User: What surface does this minibinder cover on its target, the arsenical resistance operon repressor from Alphaproteobacteria?

Target sequence: MEYATNIFFALSDPIRLRGLALMAKEGELCVCELTHALQAGQPQISKHMATLRDAGLVKDRRDAQWVLYSLASDAPQWVQDAVAAAVKGISEDRRHADDVGRLKSMTTRPPRERVA

Starting binder: SEREKAEIYRLLAMYERQIQRLGARFNKYAEQQAALSAELFRLRAEGKPEHKAEIAEILAEFIYVFDQQYDLATRMARAEAKQGFLRIRLAELN

Predicted structure:
């Protein structure tokens, strides 16, 4: 019961939902990209990512000075389905569209291959 | 029961104090990170090869400070999750 409840608590925040939607679209994102796209302070983004990570919804990896976040592909299938449903539920939301636009226009993204 | 509700309120307050203490420590590291970032930006803008060792030292300190923030954020997230479960239990008792 606690595991499932914690997952839905993690999903119940607008900034966390928008962050999950961006990661679903982009694959991996660093804190600076999330901060820019979501228009929140870096400390707030770090705390939101910790909440998602503790619930098992995202994972991270370190690449030099960067920490990259992505959806947890090793989560149980029902968890992946819940995240996918939540992301689909906001896919047409104007705020998500604005987040995507800010990310696309970002000129100072880490050298990518953030995708390394 | 009223006894169980009183215990839940006590625990909620305990976790709130813990989150505040962890947050204060997190904010101190956030200030250090901002200073390190500014210094890295300055040195990289100059682009001098003789700054390579200094840049490496600042990067190492940046990673240490980030790792402290990462741990504190994780501990705060866990305390917040415990408060969430307590609030559900409280609602069940009302």
């Amino acid at each position: 019961m606690e595991y499932a409840t914690n997952i839905f608590f993690a999903l119940s925040d607008p900034i966390r939902l928008r962050g999950l939607a961006l990661m679903a679209k982009e694959g991996e994102l660093c804190v600076c990209e999330l901060t820019h796209a979501l228009q929140a302070g870096q400390p707030q983004i770090s705390k939101h990512m910790a909440t998602l990570r503790d619930a098992g919804l995202v994972k991270d990896r370190r690449d030099a000075q960067w920490v990259l976040y992505s959806l947890a592909s090793d989560a149980p299938q029902w968890v992946q389905d819940a995240v996918a449903a939540a992301v689909k539920g906001i896919s047409e939301d104007r705020r998500h569209a604005d987040d995507v636009g800010r990310l696309k226009s970002m000129t100072t993204r880490p050298p990518r291959e953030r995708v390394a | 029961s009223e006894r169980e509700k009183a215990e839940i309120y006590r625990l909620l307050a305990m976790y709130e104090r813990q989150i505040q203490r962890l947050g204060a420590r997190f904010n101190k590291y956030a200030e250090q990170q901002a200073a390190l970032s500014a210094e890295l930006f300055r040195l990289r803008a100059e682009g001098k090869p003789e700054h390579k060792a200094e840049i490496a030292e600042i990067l190492a300190e940046f990673i240490y400070v980030f790792d402290q923030q990462y741990d504190l954020a994780t501990r705060m997230a866990r305390a917040e999750a415990k408060q969430g479960f307590l609030r559900i239990r409280l609602a069940e008792l009302n």

Model: It covers a largely helical face, including the target's Q42 to D54 and a patch near N6, along with the strands and loop from D60 to V67. The 94-residue binder makes most of its contacts through helix 2, with some help from helix 1. All structures and binding effects here are computed predictions, not experimental findings. Each trial is compared with the parent, the best design up to that point.

User: Is the T74->I variant predicted to be a stronger binder than the parent?

Model: The binder's T74, on helix 2, hydrogen bonds to the target's R53. The variant is predicted to be weaker, with no reliable placement on the target. Isoleucine keeps the branched shape but lacks the hydroxyl, so losing that hydrogen bond is the likely cost.

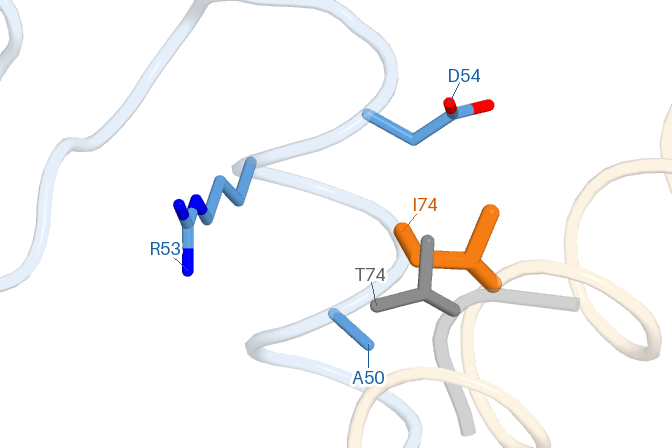
T74->I beside the target's A50, R53 and D54, with the old side chain gray, the new one orange and target residues blue. Each close-up shows one of several predicted models, with close polar atoms joined by dashes; the text counts only contacts that most of the models share.

User: Up, down, or flat: predicted binding after A73->I?

Model: A73, on helix 2, grazes the target's S46, K47 and A50. Predicted binding goes down. The new contacts are uncertain, but a branched side chain may be too bulky this close to the target's helix.

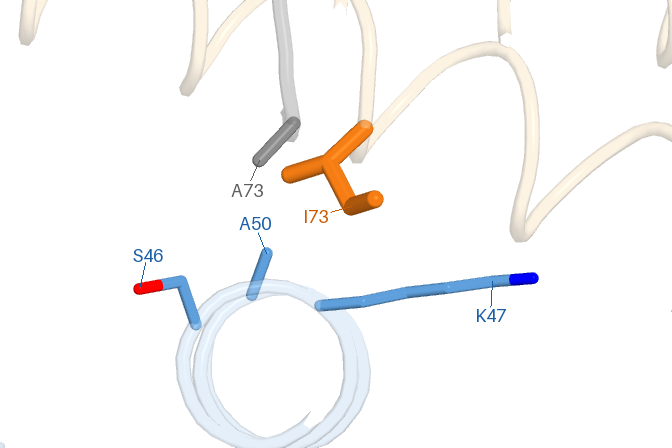
A73->I with the target's S46, K47 and A50.

User: Does R75->E push the modelled affinity up or down?

Model: R75, on helix 2, makes no consistent contact with the target. Modelled affinity goes down, and the binding mode becomes unclear. The contacts don't explain this result.

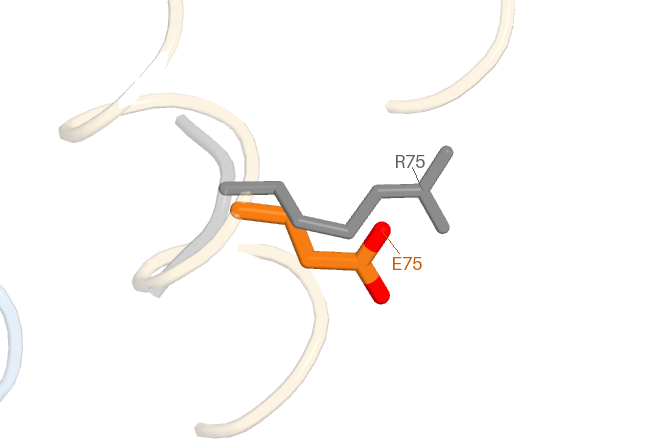
R75->E, with no target residue near enough to draw.

User: Is predicted binding gained or reduced with R44->D?

Model: R44, on helix 1, just brushes the target's loop residue Q65. Predicted binding is reduced. No dependable arrangement emerges, though a short acid may lack the reach or charge this position needs.

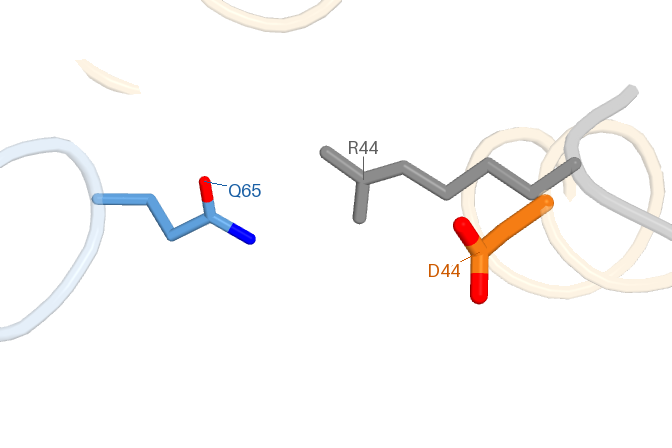
R44->D near the target's Q65, with the variant laid onto the parent's pose.

User: Where does the A81->L variant land relative to the parent?

Model: A81, on helix 2, makes only faint contact with the target's N6. The variant lands below the parent in predicted binding, and its placement is uncertain. A branched, purely nonpolar side chain may be a poor partner for the amide of N6.

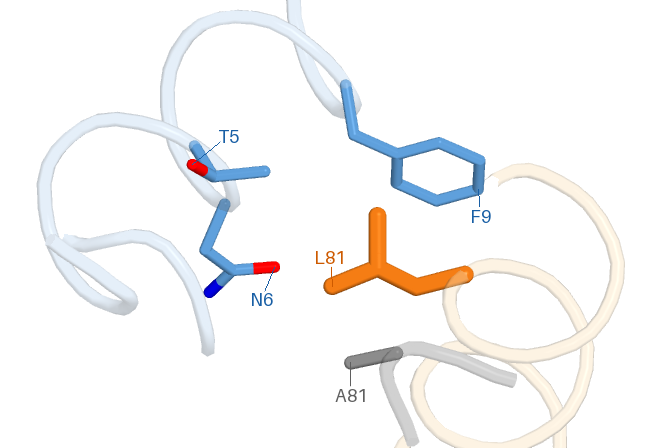
A81->L with the target's T5, N6 and F9.

User: Is the Q33->S variant expected to bind the target worse?

Model: Q33, on helix 1, hydrogen bonds to the target's Q42. Yes, the prediction is worse, without a well-defined complex. Serine can form hydrogen bonds too, but is probably too short to span this gap.

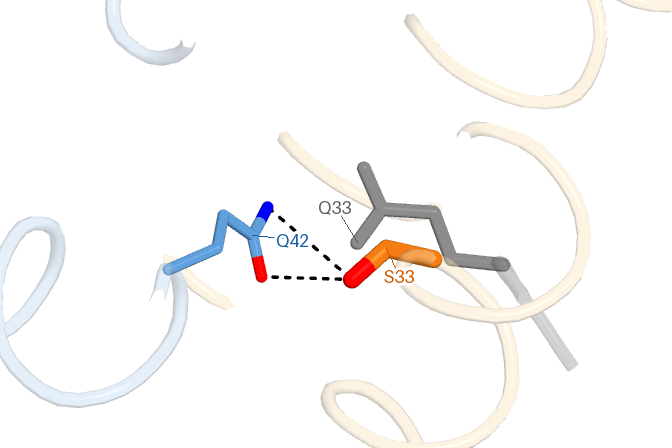
Q33->S with the target's Q42.

User: Is the D67->E variant a stronger predicted binder than the parent?

Model: D67, on helix 2, forms a salt bridge with the target's R62. No, the variant is predicted to be weaker, and its contacts are unresolved. Since the charge is unchanged, the extra methylene may put the carboxylate in the wrong place.

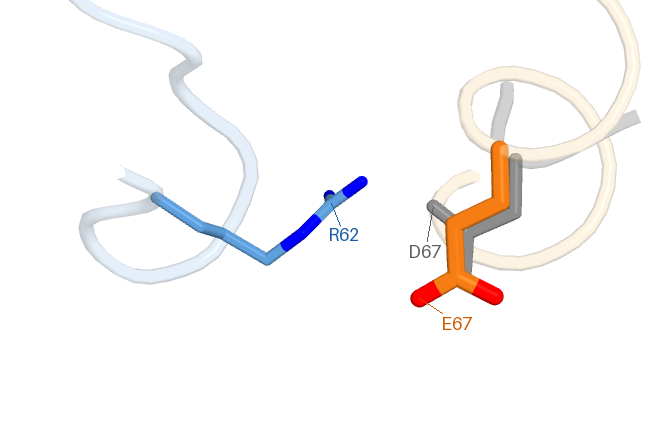
D67->E near the target's R62, superimposed on the parent's pose.

User: After D67->Y, is computed binding up, down, or flat?

Model: This replaces the same aspartate that pairs with the target's R62. Computed binding is down, with no trustworthy geometry. Tyrosine removes the charge and adds bulk. Together with the glutamate result, that suggests a need for a short acid.

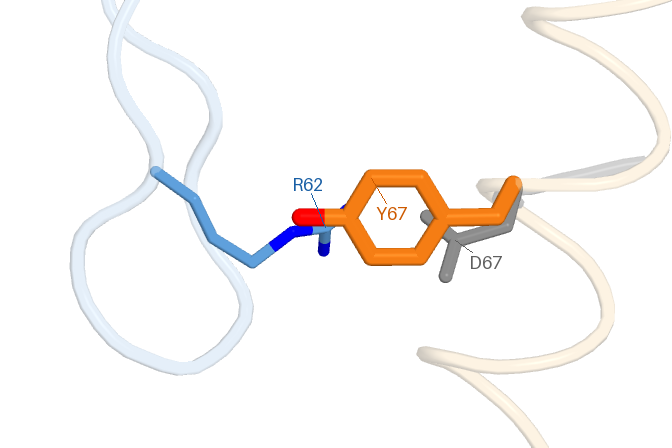
D67->Y near the target's R62, superimposed on the parent's pose.

User: In your view, does R44->N move the expected affinity up or down?

Model: The parent's R44 lightly touches the target's Q65. Expected affinity moves down, and the variant has no settled position. Asparagine is neutral, so the aspartate result probably reflects more than an added negative charge.

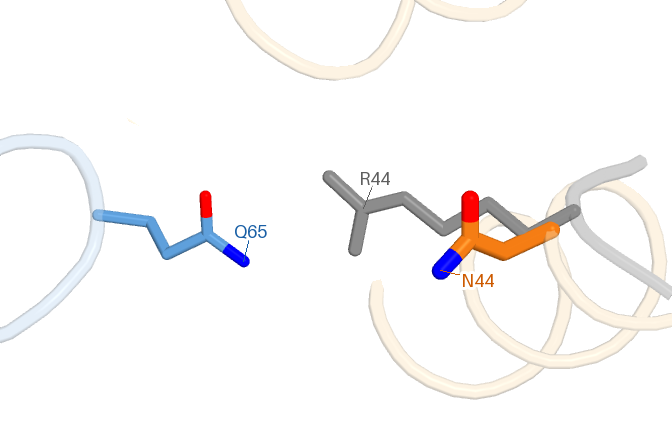
R44->N near the target's Q65, laid onto the parent's pose.

User: With R44->I, is modelled binding gained or reduced?

Model: The mutation again removes the arginine that skims the target's Q65. Modelled binding is reduced, and no new contacts can be assigned. Acidic, neutral polar and hydrophobic replacements all fall short, which points to length, positive charge or both.

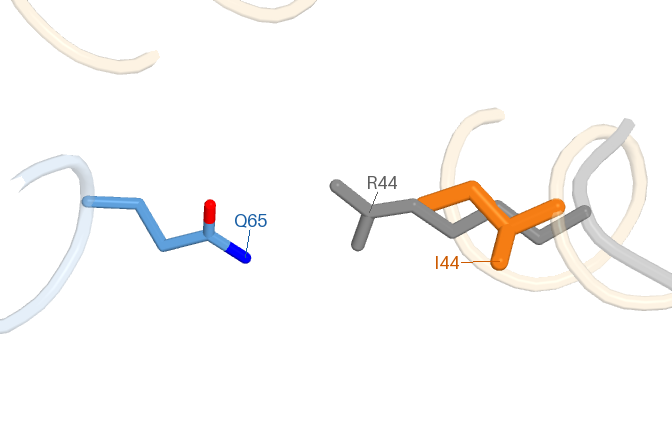
R44->I near the target's Q65, laid onto the parent's pose.

User: Relative to the parent, where does T74->Q land?

Model: T74 supplies a hydrogen bond to the target's R53. The variant lands below the parent in predicted binding, with its orientation in doubt. Glutamine is polar but longer, while isoleucine is branched but nonpolar, so the site seems to need a compact hydrogen-bonding side chain.

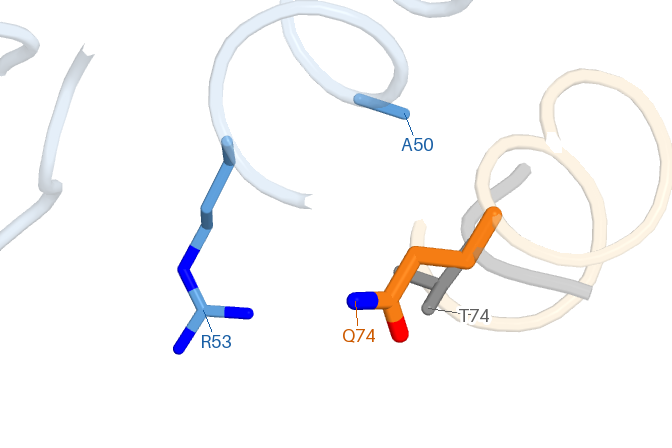
T74->Q with the target's A50 and R53.

User: Is the A81->K variant predicted to bind the target worse?

Model: A81 only grazes the target's N6. No, the variant is predicted to bind far better, and it becomes the parent. K81 hydrogen bonds to N6 and rests against the target's F9. Lysine probably suits this mixed patch because its hydrocarbon stem can lie on the ring while its amine reaches a polar partner, which leucine cannot offer.

Elsewhere, the binder's F26 gains contact with the target's Q42 and S46, and the binder's A73 settles against S46. The binder's F85 loses contact with the target's E2.

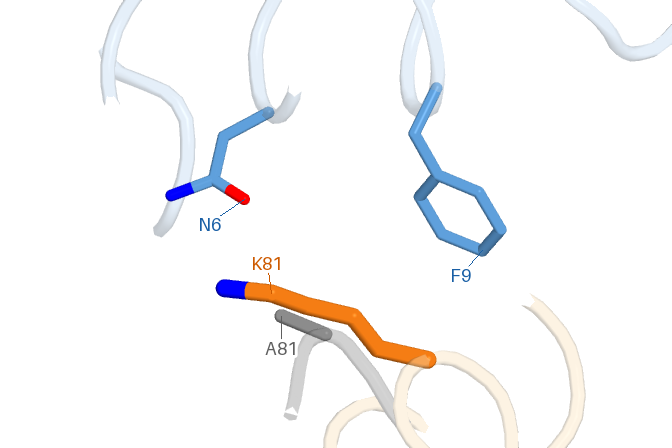
A81->K with the target's N6 and F9.

User: Is R44->K predicted to give a stronger binder than this new parent?

Model: In this parent, R44 hydrogen bonds to the target's Q65. No, the two are predicted to be about equivalent, so arginine stays. K44 only brushes Q65, suggesting that a long, positive side chain matters more than that particular bond, although the other replacements belong to a different parent.

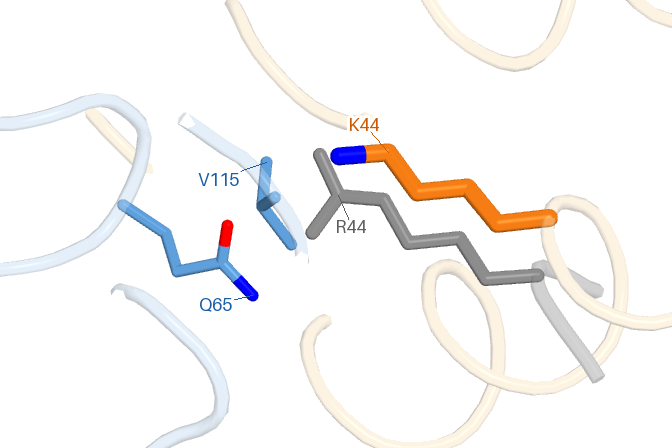
R44->K with the target's Q65 and V115.

User: Up, down, or flat: modelled binding after F26->W?

Model: F26, on helix 1, lies against the target's Q42, P43 and S46. Modelled binding is sharply down. W26 touches the same residues, while the binder's Y70 stops resting on the target's D60, and the binder's R78 no longer sits near the like charge of the target's R53. These changes don't readily explain so large a drop, though the bigger ring may fit less well.

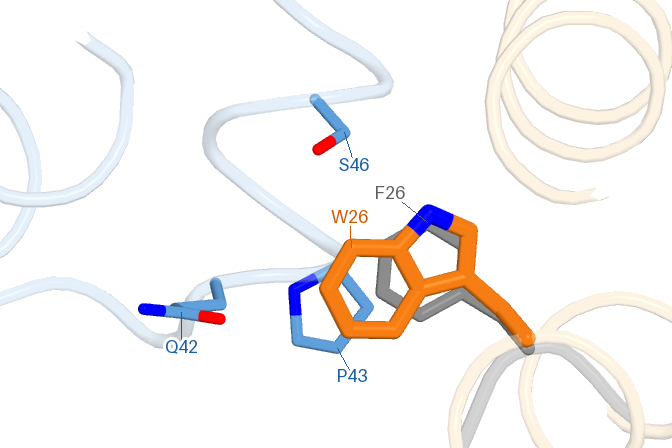
F26->W with the target's Q42, P43 and S46.

User: Would you say F85->S pushes predicted affinity up or down?

Model: F85, on helix 2, leans on the target's T5. Predicted affinity goes far down, and the binder cannot be placed reliably. Serine removes a broad nonpolar surface that may cover this edge of the site or support the binder's own fold.

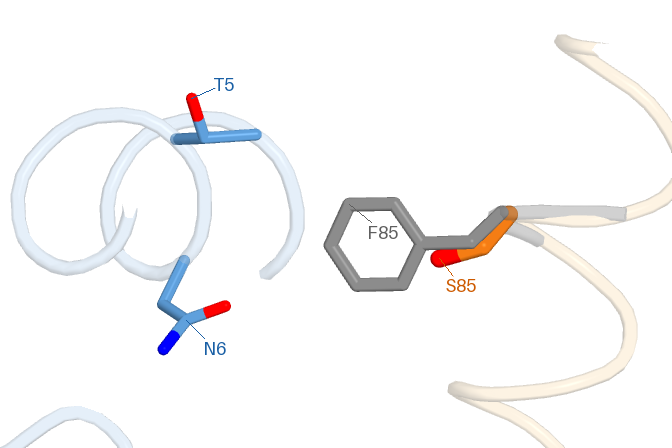
F85->S near the target's T5 and N6, overlaid on the parent's pose.

User: Is computed binding gained or reduced with I63->D?

Model: I63, on helix 2, has only marginal contact with the target's R62. Computed binding is gained, and this variant, which keeps K81, becomes the parent. D63 forms a salt bridge with R62 and a hydrogen bond to it involving the backbone. An acid one helical turn from the binder's D67 probably complements that arginine better than a hydrocarbon does.

The binder's N27, L59 and F66 also gain contact with the target's P43, A64 and Q65, respectively. The binder's Y70 loses its hydrogen bond and packing with the target's D60, and the binder's R78 is no longer close to the target's R53.

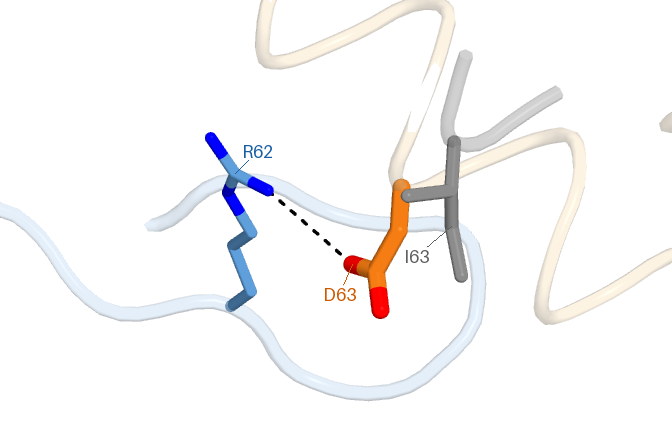
I63->D with the target's R62.

User: Where does the E80->R variant land relative to that parent?

Model: E80, on helix 2, forms salt bridges with the target's R16 and K47 and also lies along K47. The variant lands far below the parent in predicted binding. Its contacts are unclear, but reversing the charge probably turns attraction into repulsion.

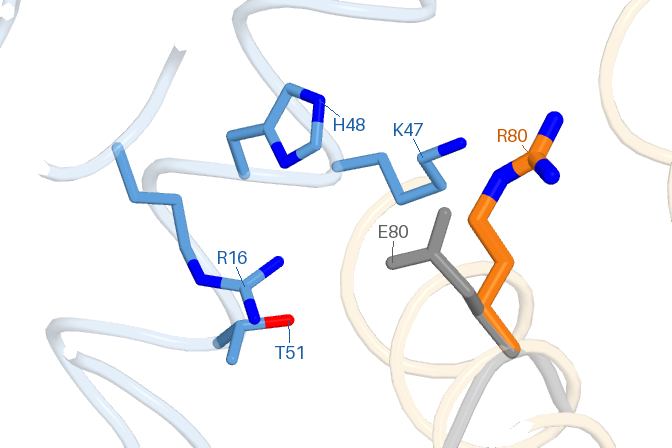
E80->R near the target's R16, K47, H48 and T51, overlaid on the parent's pose.

User: Is the F26->Y variant expected to bind the target worse?

Model: F26 still sits against the target's Q42, P43 and S46. No, the variant is expected to bind about equally, and the parent is kept. Y26 retains those contacts and adds a hydrogen bond to S46, whose benefit may be offset by the cost of taking the hydroxyl out of water.

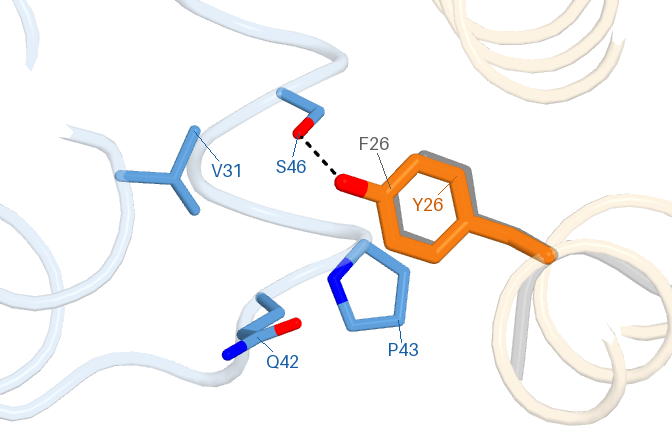
F26->Y with the target's V31, Q42, P43 and S46.

User: Which design is best overall?

Model: The one carrying A81->K and I63->D, which is predicted to bind far better than the start and has a confidently modelled interface.

Its sequence: SEREKAEIYRLLAMYERQIQRLGARFNKYAEQQAALSAELFRLRAEGKPEHKAEIAEILAEFDYVFDQQYDLATRMARAEKKQGFLRIRLAELN

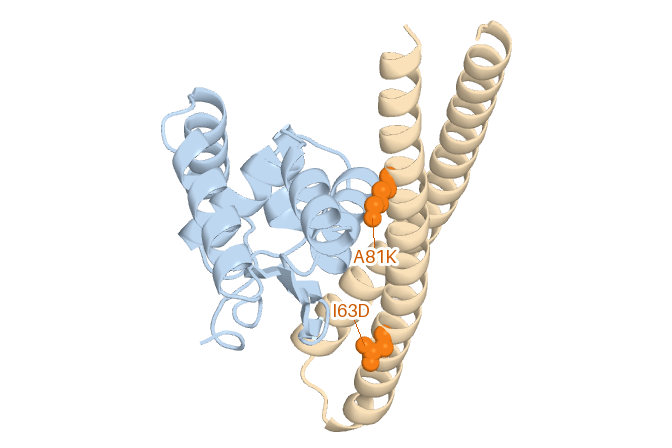
The whole complex, with the target pale blue, the binder pale orange and the side chains from A81->K and I63->D as orange spheres.

User: What does this target want from a binder?

Model: The predictions favor a helix whose charges mirror the target's. That means short acids at binder positions 63 and 67 for the target's R62, and glutamate at 80 for its R16 and K47. They also favor lysine at 81 for the target's N6 and F9, a compact hydroxyl-bearing residue at 74 for its R53, and a small one at 73 against its S46.

Phenylalanine or tyrosine suits binder position 26, over the target's Q42, P43 and S46, and a long, positive residue suits position 44. The predictions favor keeping the binder's F85 and R75 too, although neither is a steady contact in the best design. The binder's F66, Y70, A77 and R78 meet the target around R62, R53, A50 and D54, respectively, but no mutation tests their importance.

On the binder, the predictions disfavor added bulk at 67, 73 or 74, charge reversal at 75 or 80, shorter neutral or acidic residues at 44, serine at 33 or 85, leucine at 81 and tryptophan at 26.